Client: The target is an endonuclease/exonuclease/phosphatase family protein from an unclassified Micromonospora.

Target sequence: MRRTGGPLALLGGDLNTLEPTAEHTDRLAGLPMHYRRRHLRRDGRTVDTRAVARLLDAGLVDLWPARAAGAPEADGFTVPTRHGGAEFAGMRLDYLLGTAPVAALTREVRVVRGGDADRASDHYPVVAELDLRPA

Starting minibinder: MKLRITLQSDRFPVDVNSKDVEILNSGPYLILLNPDGSIKKKINLGGKSYKNGKYKYSKEEKERREIKIKLLKELASSPDISKTILISSLKKR

Predicted starting complex, target first:
Amino acid sequence: MRRTGGPLALLGGDLNTLEPTAEHTDRLAGLPMHYRRRHLRRDGRTVDTRAVARLLDAGLVDLWPARAAGAPEADGFTVPTRHGGAEFAGMRLDYLLGTAPVAALTREVRVVRGGDADRASDHYPVVAELDLRPA
Amino acid sequence: MKLRITLQSDRFPVDVNSKDVEILNSGPYLILLNPDGSIKKKINLGGKSYKNGKYKYSKEEKERREIKIKLLKELASSPDISKTILISSLKKR
């Protein structure tokens, strides 16, 4: 794969969907069926992770960094904040997916929680820092 | 040279401009970068425009927007994101 020398491309934003590498079923089980159904396939029981899976299969790298177990940000959840609690279980809905060259330049990715972030929006901000140096 | 990319999902976009920070409001966006780190192309894949001439914010929404603007400006100006997060009660891990 020659993606390290390929385009510098980044897909960022609210994808409103769940990614395939985490377990979601137990967290979703606590939602009222009306809200839970939004994240299920037509069978009404399988969590739908296919949109993110296709993006990963296309070669995009999920830039959310690995976390120590138990850290407050380890789950990567961008919802709920103090707003929208009935609509969401803990979920990572906001993504930064980059080509391999972008991933190589990424120094940090954080979900910003607490303080003003709890009150500013129904999603937490996600911040990435890239170290972009001229050749 | 460093580039900060901040995702903020909200139907009421906030414009906080800086040459070193790109704010992606809702989106999703596809961003193509030049090798020097400047943005070559920014494509909104979400499809919705918030050209919002008729939407009126409630008092509560205006207050949340003020908090959001404060937060985004702080994040845009910080040399180290961990130092600018005002989660005073969460200094421990």

All structures and binding outcomes here are computed rather than measured.

How does the first trial, M1A/L3M, compare with the starting baseline?

Consultant: It probably matches the baseline, which stays. Shortening binder Met1 to alanine loosens its packing on target Leu132, but Met3 covers that leucine as Leu3 does.

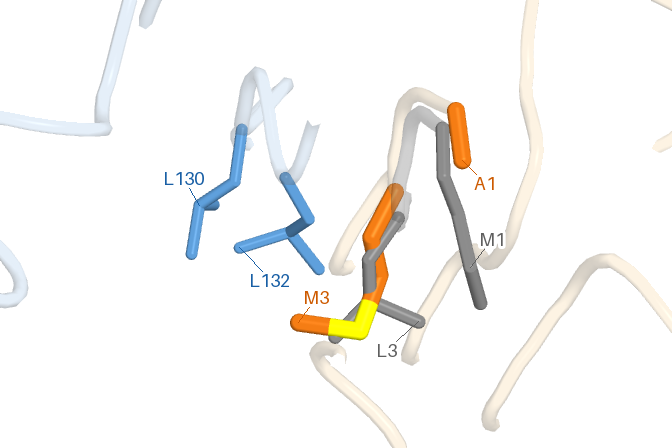
M1A/L3M near target Leu130 and Leu132, with old side chains gray, new ones orange and target residues blue. Here and below, any dashes link polar atoms that lie close in one sampled model; a bond that most other predictions lack is treated as absent in the text.

Client: Does I5F/N34H improve recognition of the target?

Consultant: No, predicted recognition is about the same, so neither is kept. Binder Ile5 grazes target Leu96 and Val126, while the larger Phe5 finds no stable partner. On another binder strand, residue 34 brushes target Leu8 either way.

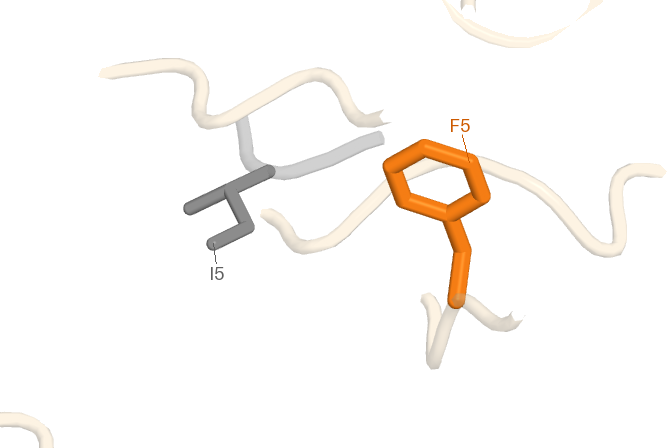
I5F, with the old binder overlaid on the new pose and no target residue close enough to draw.

Client: Is K70Y/I81F beneficial, detrimental or neutral?

Consultant: Detrimental, by prediction. Tyrosine cannot replace binder Lys70's salt bridge to target Asp116, and the loop's Phe81 only skims target Pro7. The pose shifts, and the binder helix loses packing on target His83, Asp116 and Ala120. The missing charge may contribute.

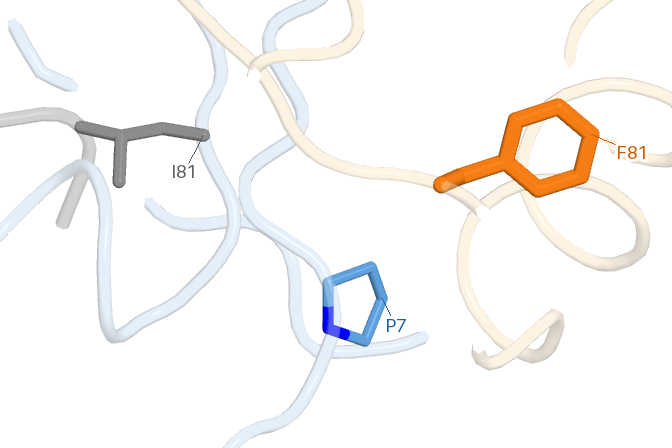
I81F near target Pro7, with the old binder overlaid on the new pose.

Client: Does P35M/I87Y compromise recognition?

Consultant: No, modelled recognition is essentially unaffected, and the baseline stays. In a shifted pose, the binder loop's Met35 rests against target Leu8, which proline only grazes. Binder residue 87 has no lasting contact either way. The extra packing brings no evident net gain.

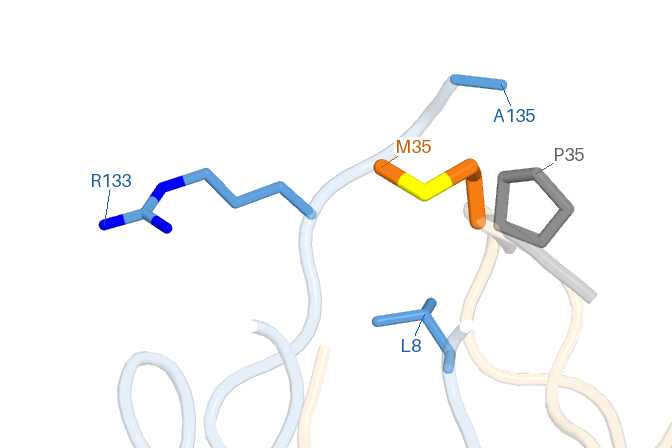
P35M with target Leu8, Arg133 and Ala135.

Client: How does K40A/S88A compare with the baseline?

Consultant: It probably performs alike, and is not kept. Neither binder strand position engages the target steadily before or after, which may explain the tolerance.

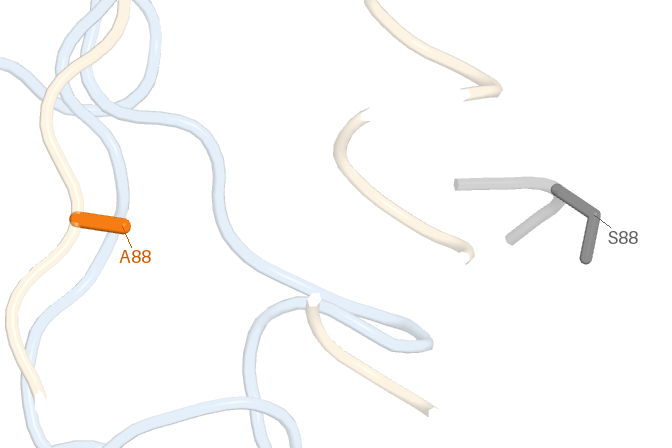
S88A, with the old binder overlaid on the new pose and no target residue within drawing range.

Client: Does S26R/I31W improve recognition?

Consultant: No, predicted recognition worsens. In the baseline, binder Ser26 and Ile31 form backbone hydrogen bonds with target Asp14 and Leu10, respectively. Bulkier side chains might disturb that pairing, but the variant cannot be placed reliably.

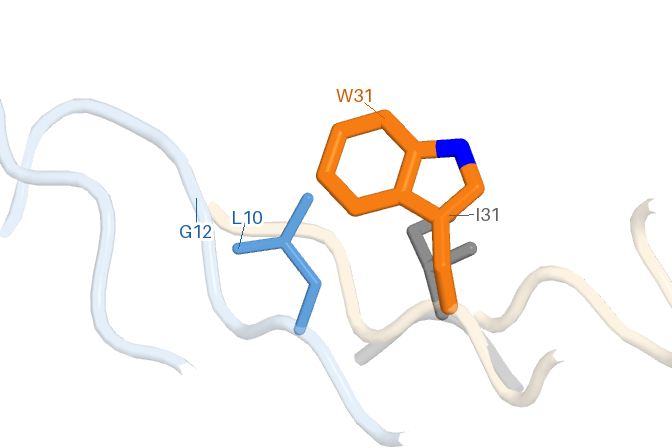
I31W with target Leu10 and Gly12.

Client: Which label fits R4Q/L32F: beneficial, detrimental or neutral?

Consultant: Beneficial in the predictions, so it becomes the baseline. On the binder's first strand, Gln4 packs against target Val127, where Arg4 has no stable contact. On its third, Phe32 keeps leucine's contact with target Ala9 and offers a broader nonpolar face. The pose shifts, and binder Ser82 meets target Arg110. Either mutation could be responsible.

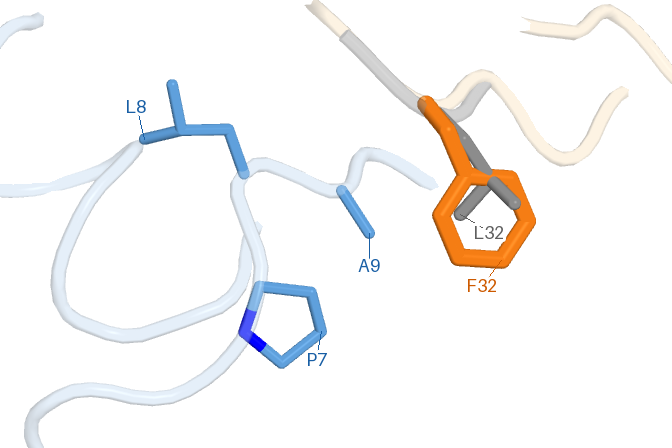
L32F with target Pro7, Leu8 and Ala9.

Client: Does M1R/I31F compromise recognition?

Consultant: Yes, recognition is expected to suffer. Binder Arg1 gains a backbone hydrogen bond to target Leu132, and Phe31 retains the one to Leu10. Elsewhere, binder Leu24 and Ser82 lose packing while Leu3 and Ile87 gain some, so the contacts give no clear explanation.

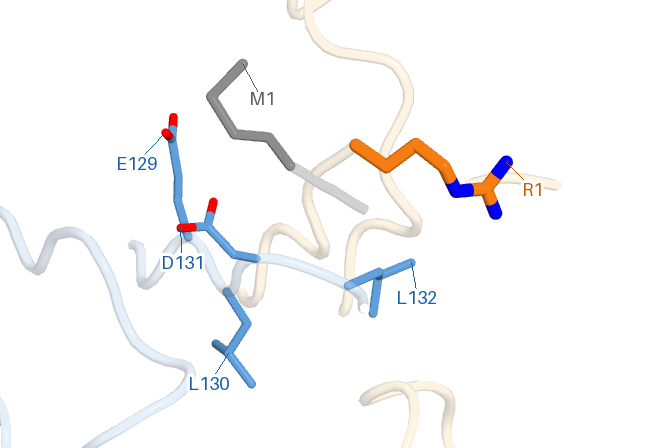
M1R with target Glu129, Leu130, Asp131 and Leu132.

Client: How does I31W/L86N fare against the baseline?

Consultant: It probably underperforms. The pose shifts, and binder residue 31 loses its backbone bond to target Leu10, perhaps because tryptophan fits poorly there. Binder residue 86 has no stable target contact in either form, though a polar replacement could affect the fold.

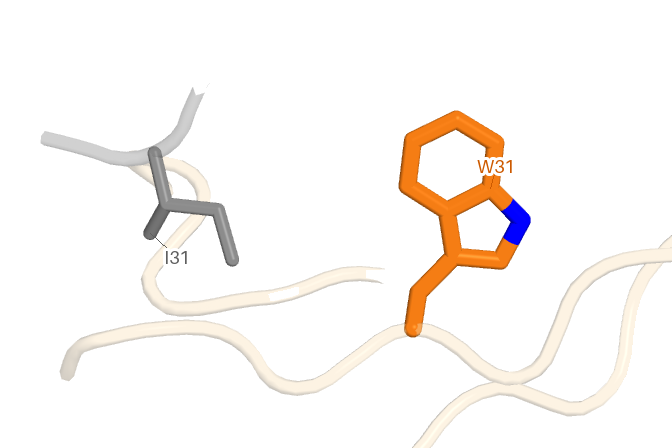
I31W, with the old binder overlaid on the new pose and no target residue near enough to show.

Client: Does L30Q/I31S improve recognition?

Consultant: No, predicted recognition is far worse. Binder Leu30 lightly touches target Leu10 and Leu11, while Ile31 pairs with Leu10's backbone. Polar replacements plausibly suit this greasy stretch badly, but no dependable pose emerges to confirm it.

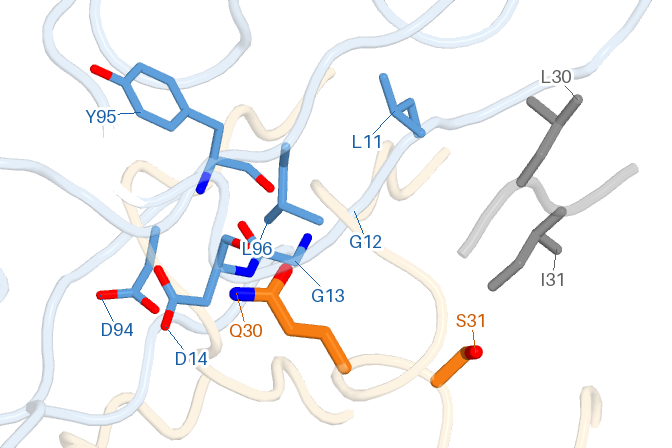
L30Q/I31S overlaid on the earlier pose, with target residues including Leu11, Gly12 and Leu96.

Client: Is Q4R/L7F beneficial, detrimental or neutral?

Consultant: Detrimental, as modelled. Binder Leu7 nestles among target Gly12, Gly13, Asp94, Tyr95, Leu96 and Val126, pairing with Val126's backbone. In the shifted pose, Phe7 retains only Gly12, suggesting that the ring is too bulky. Binder residue 4 also loses its hold on target Val127.

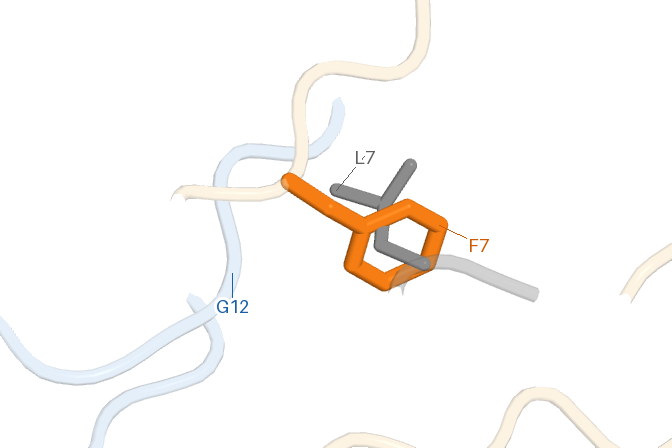
L7F near target Gly12, with the old binder overlaid on the new pose.

Client: Does P28G/S82D compromise recognition?

Consultant: Yes, computed recognition declines. Binder Pro28 packs against target Leu15, which Gly28 merely brushes, and binder residue 82 moves from target Arg110 to Leu132. As the pose shifts, binder Leu3 loses its backbone bond to target Leu130. Glycine's flexibility or the new charge could be involved.

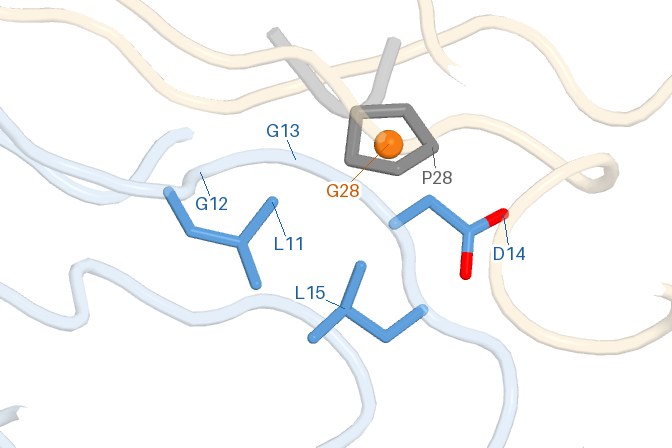
P28G with target Leu11 through Leu15.

Client: How does L30R/F32H compare with the baseline?

Consultant: It probably underperforms by a wide margin. The binder gains a charge beside target Leu10 and Leu11, and a more polar ring where Phe32 meets target Ala9. A mismatch with this nonpolar stretch is plausible, though the variant's placement is uncertain.

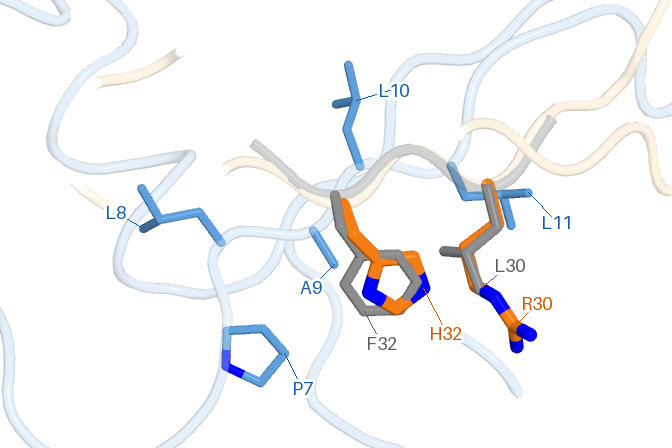
L30R/F32H with target Pro7 through Leu11.

Client: Does D10N/I31D improve recognition?

Consultant: No, predicted recognition falls sharply. Binder Asp10 hydrogen-bonds to target Ser121 near Asp122, so asparagine might ease repulsion. However, binder Asp31 puts a charge by target Leu10, which may cost much more. Without a trustworthy pose, that remains an inference.

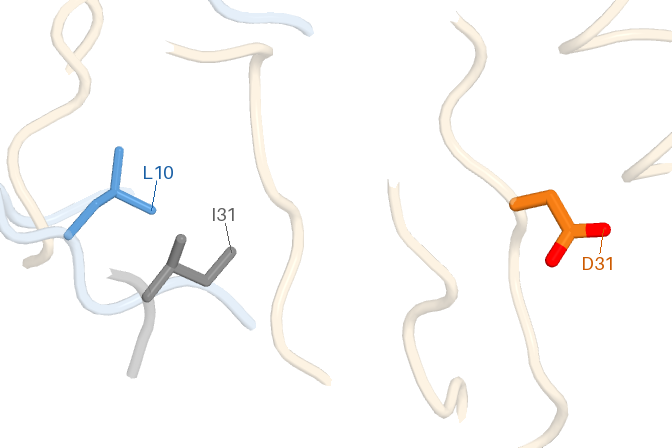
I31D overlaid on the earlier pose, beside target Leu10.

Client: Would you call I31M/I67F beneficial, detrimental or neutral?

Consultant: Detrimental, according to the predictions. Binder Met31 preserves the backbone bond to target Leu10, but Phe67 loses isoleucine's packing on target Asp116, Arg119 and Ala120. The ring may not fit between the helices. The pose shifts, and binder Ser9 loses its hydrogen bond to target Asp14.

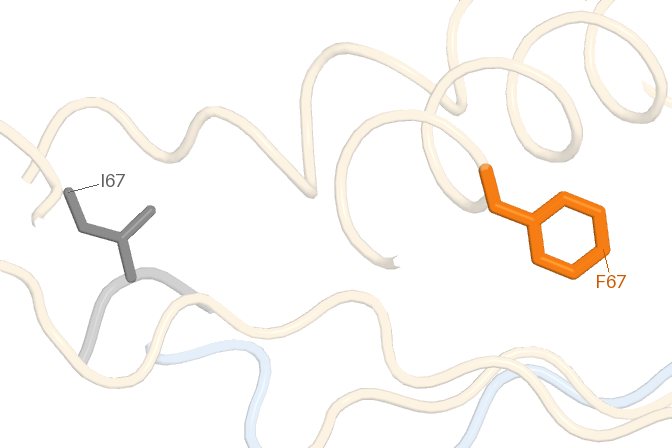
I67F, with the old binder overlaid on the new pose and no target residue close enough to draw.

Client: Does L33M/P79V compromise recognition?

Consultant: No, expected recognition is about level, and the baseline stays. Binder Met33 keeps the backbone bond and packing with target Leu8 and also reaches Leu132. Val79 gives up the binder loop's faint contact with target Glu129. Gains and losses in the shifted pose may cancel.

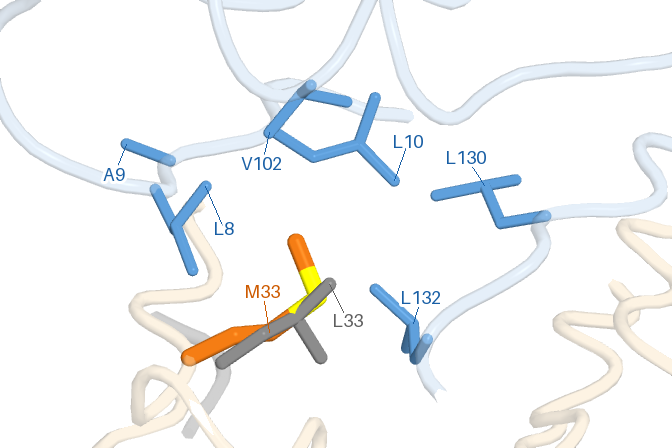
L33M with target residues including Leu8, Leu10 and Leu132.

Client: How does Q4R/P28A fare against the baseline?

Consultant: It probably outperforms it by a wide margin, and becomes the baseline. Binder Arg4 keeps the packing on target Val127 and adds a salt bridge to Glu129, despite the target's nearby Arg110. Binder Ala28 touches target Leu15 more lightly than proline does, while binder Arg11 gains a salt bridge to target Glu87. Arg4 has no stable contact in the starting design or alongside L7F, so its value seems to depend on context. Alanine may let the strands settle differently, but neither mutation is tested alone.

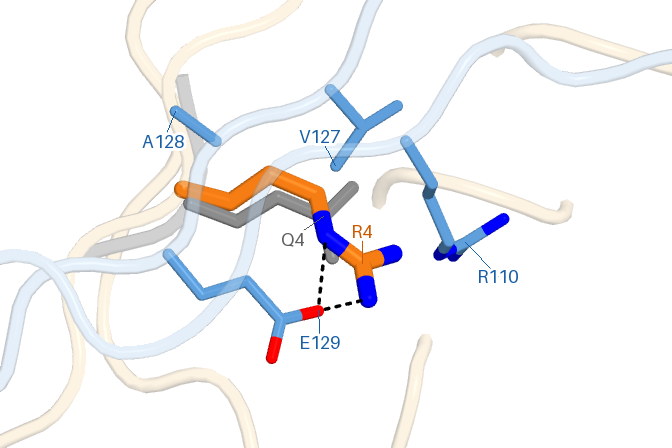
Q4R with target Arg110, Val127, Ala128 and Glu129.

Client: Which design is best overall?

Consultant: That one, with predicted binding far better than the start. It carries P28A/L32F, since residue 4 is back to arginine.

Final sequence: MKLRITLQSDRFPVDVNSKDVEILNSGAYLIFLNPDGSIKKKINLGGKSYKNGKYKYSKEEKERREIKIKLLKELASSPDISKTILISSLKKR

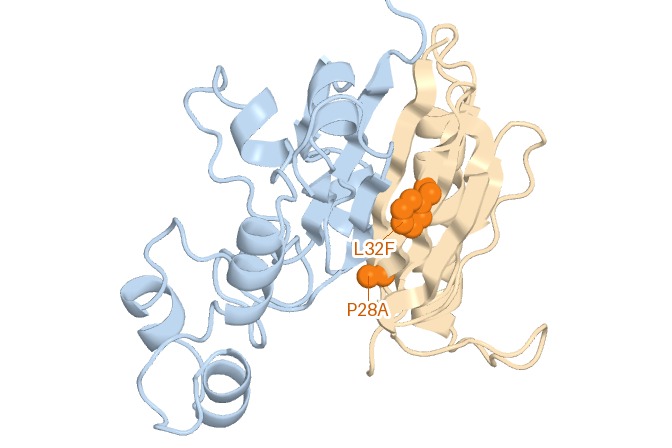
The final complex, with the target pale blue, the binder pale orange and side chains differing from the start as orange spheres.

Client: What does this target want from a binder?

Consultant: The predictions favor backbone pairing along two target stretches. Binder Leu3, Ile5 and Leu7 pair with target Leu130, Ala128 and Val126, while binder Tyr29, Ile31 and Leu33 pair with target Gly12, Leu10 and Leu8. Nonpolar binder side chains suit these strands: leucine at 7 and 30, isoleucine at 31 and phenylalanine at 32, with a small alanine at 28. The binder helix adds aliphatic packing through Ile67, Leu71 and Leu75.

Around that core, the favored design places positive charges against target acids: Arg4 with Glu129, Arg11 with Glu87 and Asp122, Lys70 with Asp116, and Lys91 with Asp122.

The predictions argue most strongly against polar or charged replacements at binder positions 30 to 32. Variants that replace Ile31, put phenylalanine at 7 or 67, put glycine at 28 or remove Lys70 also fare worse, though each carries a second mutation, so individual blame remains an inference.